Engineer: The target is an ester cyclase from Bradyrhizobium rifense, possibly just one domain of it, and the binder is a 73-residue minibinder.

Target sequence: MSWLCEPAAKRPRRRLGQRFYARRMTEIYKRCRRHSDNLDPRRTGGVTEMSTNLELFKAIVERGFSRGDVTVADDVCAETLVEHQYLTKTDLPGLQILKGQIADARQSIEDLTLTIEASVETDDTVWARCRATGVDPRSDKTVAIDVMDVCRFADGKLVEHWGVPDRFALLHQAGALAPPRK

Starting binder: GGDEEEEEYEPGILEEIRALLDLLKKLKNPDKYKKAKAIILEVLYPKFGEDGEYPEYIKFYIEELLKKLKKKS

Here is the predicted structure of the unmutated complex.
């Protein structure tokens, strides 16, 4: 029996279009839009002109996601940022969306640490597999998920971002998602 | 087993994966293409077996997208 033949013999146990858990993640994004201010003063730790795009990417991961300094976006991102990682489209500038994502991720996962597990640079783009670890505040369970992050840089600044966090793993580990039937 | 049919899924993950594949398709250097593809597969591919944490219909859609990546290797 193959996965591709399963629908006929074992009807899908889930209906398409049900959005219980997806709506919860969308609400997290919306709350971050309303909390655009952050706690850290603006830092002056910009990278040198000789820094690689990987160094800029590390600054976002380390200062931003792992430390909560949303002003890293002002230091390493272009004035406009094209963001492809949305659960719901927003009318915010891309730069403010990144600030919101940092704040939102840290509200969603307590003691969030984001680390780079593997990366490759293709011309002006960094492709990275990252690991997000921390504690789900609702269940107090430890969570650890993979995140795909891709950043394009121009003139030493981030100009475009794609991301795919493993949202289903997060919900599953937190006990917020019904397990598939087996 | 019993039938359960109620679960909501975020359609954004499929859109996000498609955006990555669209970006990957623009890479003209074969070595860079292969390396970027490997990163994507390391994140996504191991999670789609029967022991994966994704719902079955999401696994199906992601497998179809990843098959397109394998054809270009």
């Amino acid at each position: 029996m193959s996965w591709l033949c399963e629908p006929a013999a074992k009807r899908p146990r889930r209906r398409l279009g049900q959005r219980f858990y997806a709506r919860r993640m969308t609400e997290i994004y919306k709350r971050c839009r309303r909390h655009s201010d952050n706690l850290d003063p603006r830092r002056t730790g910009g990278v040198t002109e000789m820094s690689t795009n990987l160094e800029l990417f590390k600054a976002i991961v380390e200062r931003g996601f792992s430390r909560g300094d949303v002003t890293v976006a002002d230091d390493v991102c272009a004035e406009t940022l094209v963001e492809h990682q949305y659960l719901t489209k927003t009318d915010l500038p891309g730069l403010q969306i990144l600030k919101g994502q940092i704040a939102d991720a840290r509200q969603s996962i307590e003691d969030l640490t984001l680390t780079i597990e593997a990366s490759v640079e293709t011309d002006d783009t960094v492709w990275a597999r990252c690991r997000a670890t921390g504690v789900d505040p609702r269940s107090d369970k430890t969570v650890a998920i993979d995140v795909m992050d891709v950043c394009r840089f121009a003139d030493g600044k981030l100009v475009e971002h794609w991301g795919v966090p493993d949202r289903f793993a997060l919900l599953h580990q937190a006990g917020a998602l019904a397990p598939p039937r087996k | 087993g019993g039938d359960e049919e109620e679960e909501e899924y975020e359609p954004g993950i499929l859109e996000e994966i498609r955006a990555l594949l669209d970006l990957l398709k623009k890479l003209k250097n074969p070595d860079k293409y292969k390396k970027a593809k490997a990163i994507i597969l390391e994140v996504l591919y191991p999670k789609f077996g029967e022991d994966g944490e994704y719902p079955e219909y999401i696994k199906f859609y992601i497998e179809e997208l990843l098959k397109k990546l394998k054809k270009k290797s």

What is the site like?

Analyst: The target offers a largely hydrophobic stretch of strands, including W127, M148, W162 and V164, bordered by loops and a helix carrying R167 and F168. All structures and binding effects here are computed, not measured.

Engineer: What does E5S do to the binder?

Analyst: Predicted binding is essentially unchanged. Neither residue at this first-helix position keeps contact with the target, and although the pose shifts, the starting design remains the incumbent.

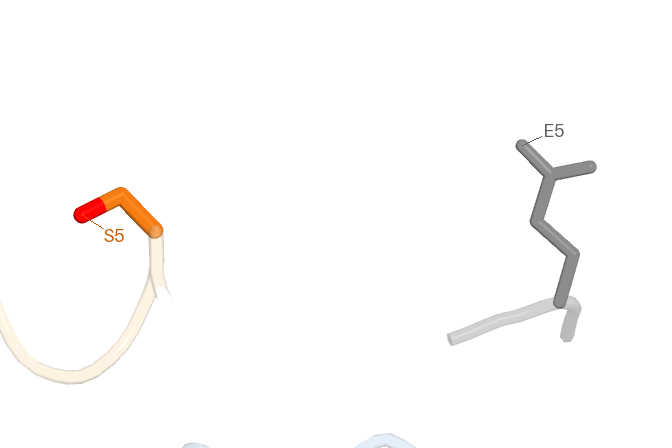
E5S has no target residue close enough to draw; close-ups show old side chains in gray, new ones in orange and target residues in blue. Throughout, dashed lines are the polar contacts of just the one model drawn; only those that persist from model to model count as bonds in the text.

Engineer: What about E4G, E16S and K32E together?

Analyst: Predicted affinity stays about level, so the incumbent stands. Binder position 4 is off the interface, and position 32 meets target T122 with either charge. In the first helix, binder E16 rests against target Q85, hydrogen-bonds to the Y86 backbone and pairs with R167; serine trades all that for target V164. New packing between binder I40 and target M148 may compensate.

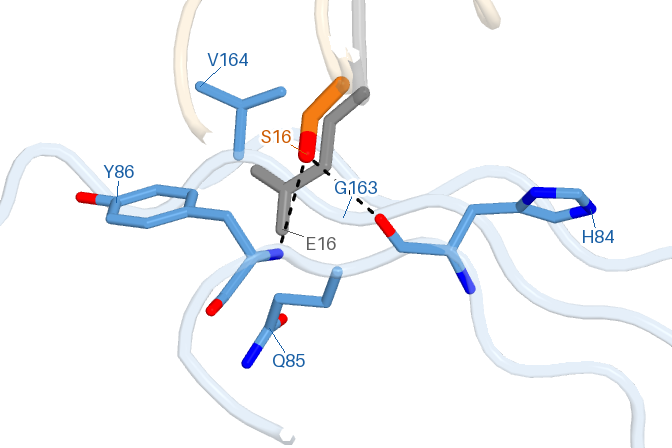
E16S is shown with target H84, Q85, Y86, G163 and V164.

Engineer: And K47F with P55K and Y57V?

Analyst: Predicted binding is reduced, and the incumbent stays. Binder K47, in the second helix, forms salt bridges with target D146 and D166. Phenylalanine lies against target D166 and F168 but cannot pair charges. The binder's loop also loses P55's contact with target F168 and Y54's hydrogen bond to D166, while binder V57 only grazes target H172. Those losses plausibly matter, though no mutation is isolated.

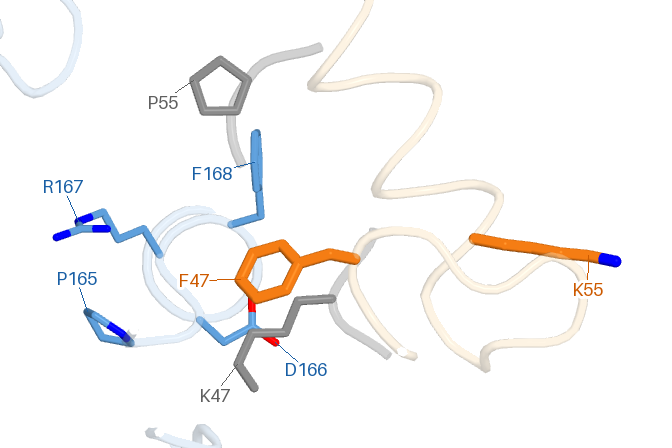
K47F and P55K are shown with target P165, D166, R167 and F168.

Engineer: How does the variant with E8I, A36F and Y57F fare?

Analyst: Predicted affinity falls sharply, with no reliable placement on the target, so it is dropped. Binder E8 and Y57 have no lasting contacts in the incumbent, but A36, in the second helix, sits against target W127. Phenylalanine may be too large there, though the other mutations could contribute.

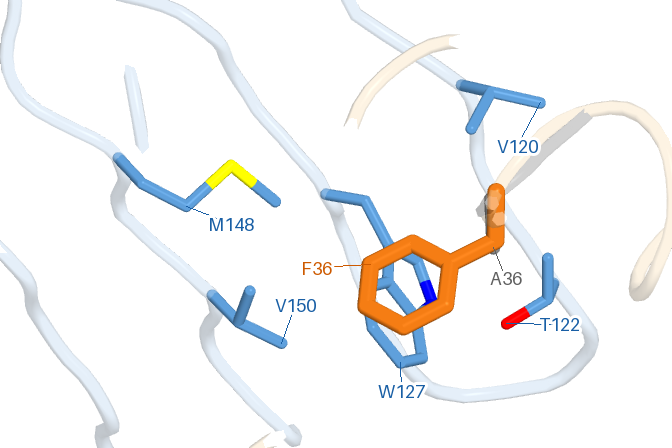
A36F is overlaid on the incumbent's pose beside target V120, T122, W127, M148 and V150.

Engineer: What happens with G2Y?

Analyst: Predicted binding hardly moves. Glycine near the binder's tip is clear of the target, and tyrosine merely brushes target R11, apparently too little to matter. The incumbent is retained.

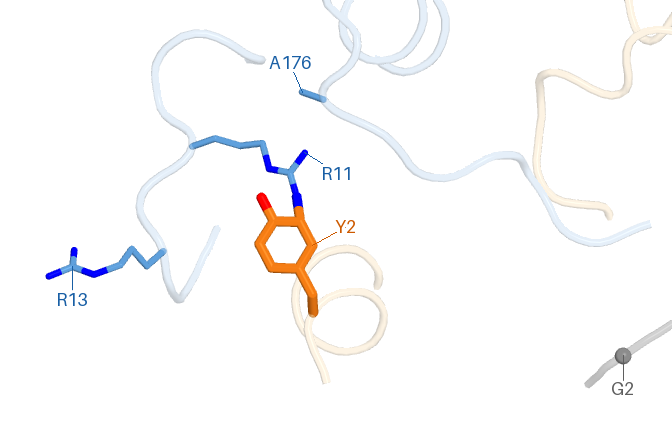
G2Y is shown with target R11, R13 and A176.

Engineer: And combining E10S, L20M and K35F?

Analyst: This is predicted to diminish binding greatly, yielding no trustworthy pose, and is not kept. In the incumbent, binder L20 nestles among target V150, W162 and V164, binder K35 leans on target V120, and binder E10 is peripheral. Flexible methionine may fill that hydrophobic patch less well than leucine, but the cause is unresolved.

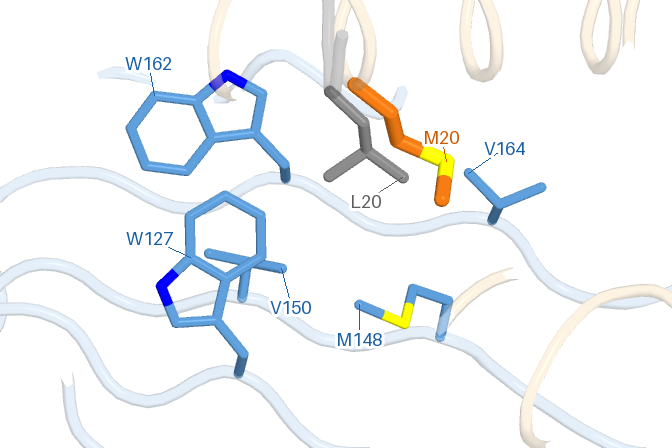
L20M is overlaid on the incumbent's pose with target W127, M148, V150, W162 and V164.

Engineer: What of E5K, A19D and L27W?

Analyst: Predicted binding is much weaker, with no dependable pose, so the incumbent holds. Binder E5 is away from the target, A19 skims target H84 and W162, and the binder's loop residue L27 covers target T122 and W127. A charge beside an aromatic ring or an oversized tryptophan could each disturb the fit.

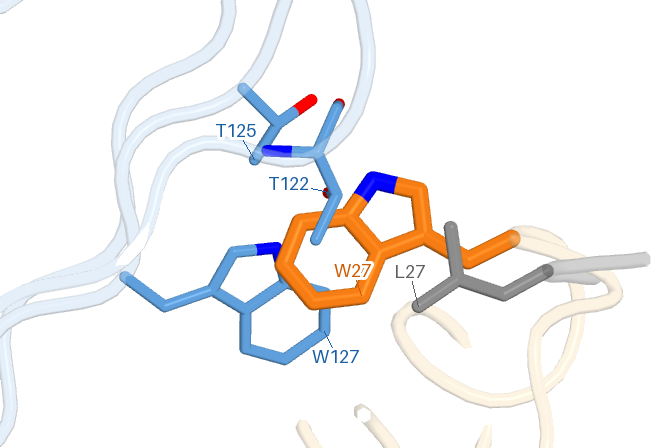
L27W is overlaid on the incumbent's pose near target T122, T125 and W127.

Engineer: What does G12I do?

Analyst: Predicted binding is improved, making this variant the incumbent. Glycine in the binder's first helix scarcely reaches target Y86, whereas isoleucine settles against target L87. The added hydrophobic contact, and perhaps a steadier helix without glycine, seem to outweigh binder K47's lost packing against target D146.

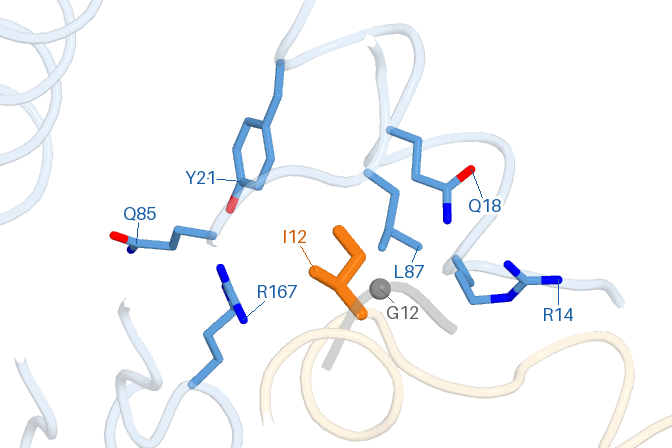
G12I is shown with target R14, Q18, Y21, Q85, L87 and R167.

Engineer: Building on that, what about Y54S?

Analyst: Predicted affinity is lower, so tyrosine stays. From the binder's loop, Y54 hydrogen-bonds to target D166 and lays its ring against D166 and F168. Serine keeps a hydroxyl but no steady contact, suggesting that the ring and its reach matter.

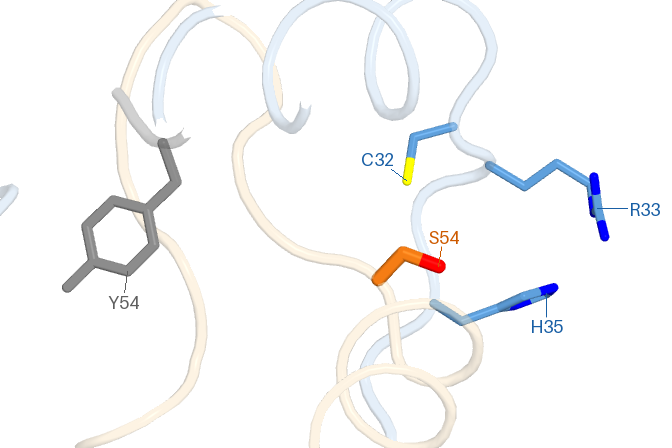
Y54S is shown with target C32, R33 and H35.

Engineer: And E8S, E56V and I58L together?

Analyst: Predicted binding weakens, and they are set aside. Binder position 8 touches the target only lightly either way. In the third helix, valine loses E56's contact with target K182, while L58 still meets target F168. Binder I39 also leaves target M148. Either loss might contribute.

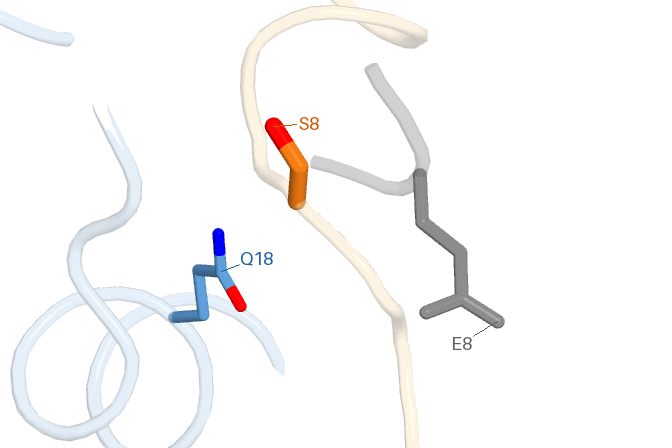
E8S is shown with target Q18.

Engineer: How does D51E turn out?

Analyst: Predicted affinity falls, leaving the incumbent in place. Neither side chain in this binder loop holds on to the target, and binder K47 even gains a salt bridge to target D166, so the contacts don't explain the result.

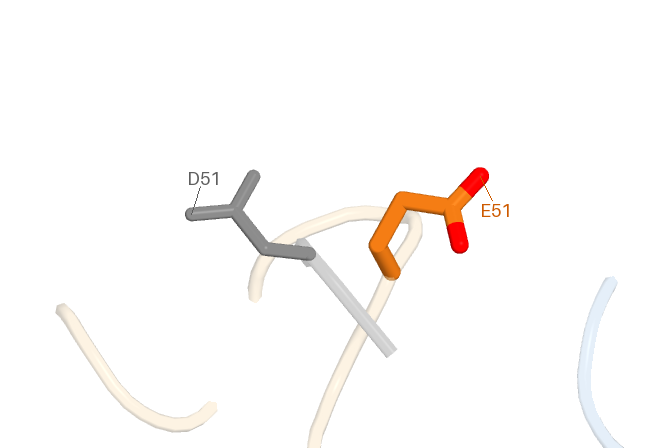
D51E is shown with no target residue close enough to draw.

Engineer: What about K32L?

Analyst: Predicted binding is drastically reduced, with no credible pose, so lysine stays. In the incumbent, this second-helix residue lies against target T122 and pairs with D123. Leucine cannot form that salt bridge, but neither can glutamate, which is tolerated in the earlier combination. The position may simply need a polar residue, although the backgrounds differ.

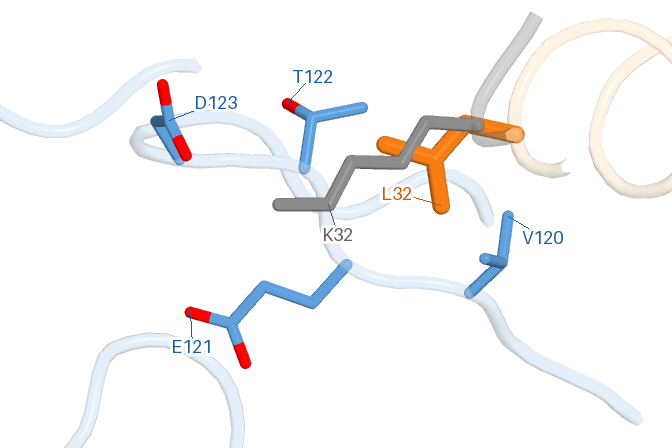
K32L is shown with target V120, E121, T122 and D123.

Engineer: And L24M?

Analyst: It is predicted to diminish binding and is not carried forward. Binder L24, in the first helix, presses against target W127, while methionine finds no stable contact in the shifted pose. Leucine's branched shape probably suits that ring better.

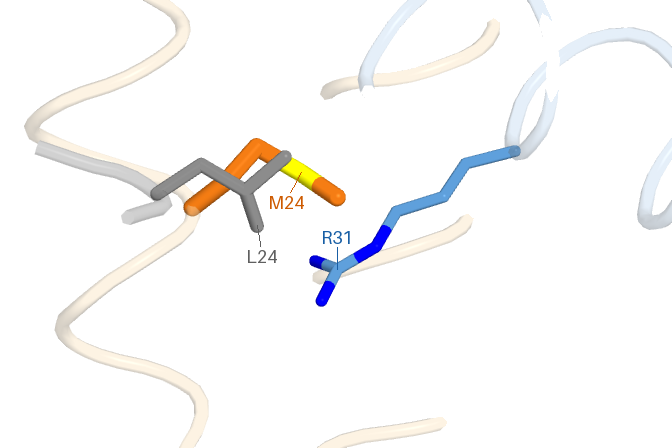
L24M is shown with target R31.

Engineer: What do E15S, I17W and D51N do together?

Analyst: Predicted affinity rises substantially, and this becomes the incumbent. In the first helix, binder S15 sits against target L87, which glutamate only skims. Binder W17 keeps isoleucine's contact with target V164 and extends to M148, while N51 stays off the interface. As the pose shifts, binder Y9, I13 and E16 gain target L171, R167 and P165 respectively, though binder I39 leaves M148. Fuller hydrophobic coverage is a plausible reason, but no single mutation can take the credit.

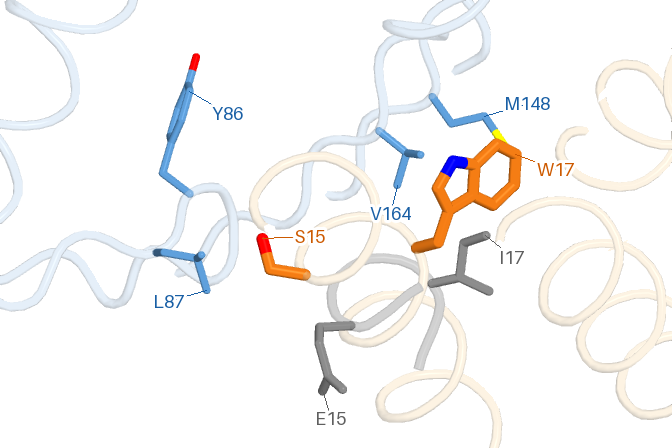
E15S and I17W are shown with target Y86, L87, M148 and V164.

Engineer: What happens with G1M, Y9L and E10I?

Analyst: Predicted binding is far weaker, so the incumbent remains. Binder M1 makes no lasting contact, L9 meets target L171 as tyrosine does, and I10 just grazes target F168. The pose moves, separating binder E16 from target P165 and binder P55 from F168, while the third helix gains other contacts. These changes don't clearly explain so large a drop.

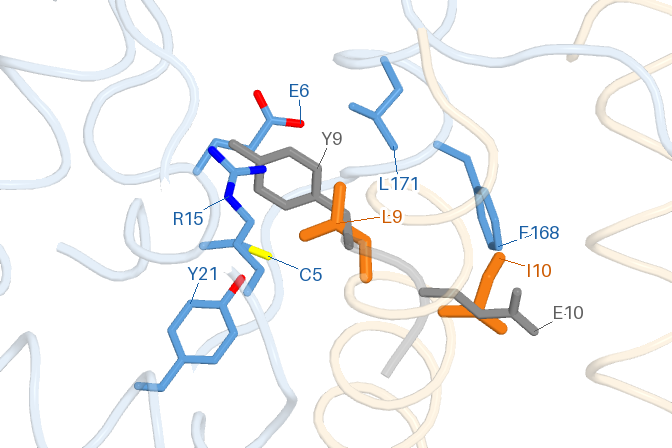
Y9L and E10I are shown with target C5, E6, R15, Y21, F168 and L171.

Engineer: Which design is best overall?

Analyst: The one carrying G12I, E15S, I17W and D51N, with a confidently modelled interface and much higher predicted affinity than the start.

Final binder: GGDEEEEEYEPIILSEWRALLDLLKKLKNPDKYKKAKAIILEVLYPKFGENGEYPEYIKFYIEELLKKLKKKS

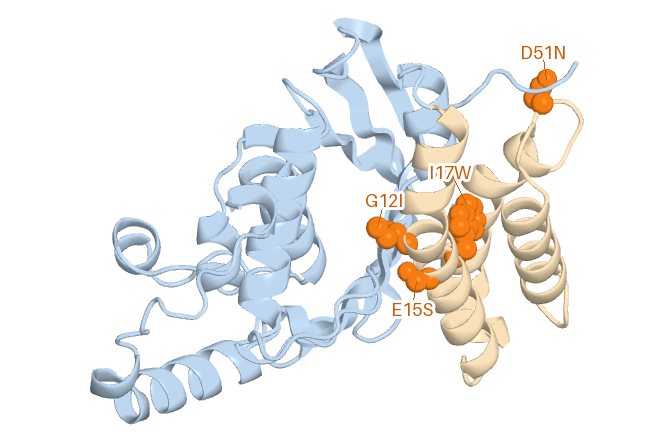
The final complex shows the target in pale blue, the binder in pale orange and the side chains that differ from the start as orange spheres.

Engineer: So what does this target want from a binder?

Analyst: The predictions favor well-fitted hydrophobic side chains over the target's strands: binder W17 and L20 on M148 and V164, and binder L23, L24, L27, A36, I39 and I40 around W127. In the first helix they favor isoleucine over glycine at 12 and, as a package, S15 and W17 with the loop's N51.

At the edges they favor binder Y54 reaching target D166 and F168, and a polar residue at binder position 32 near target D123. Binder K47 facing the target's aspartates also looks worth keeping, on less direct evidence.

They argue against L24M, K32L, Y54S and D51E individually. Bulky aromatics at binder positions 27 and 36, methionine at 20 and aspartate at 19 are also suspect, though they appear only in combinations.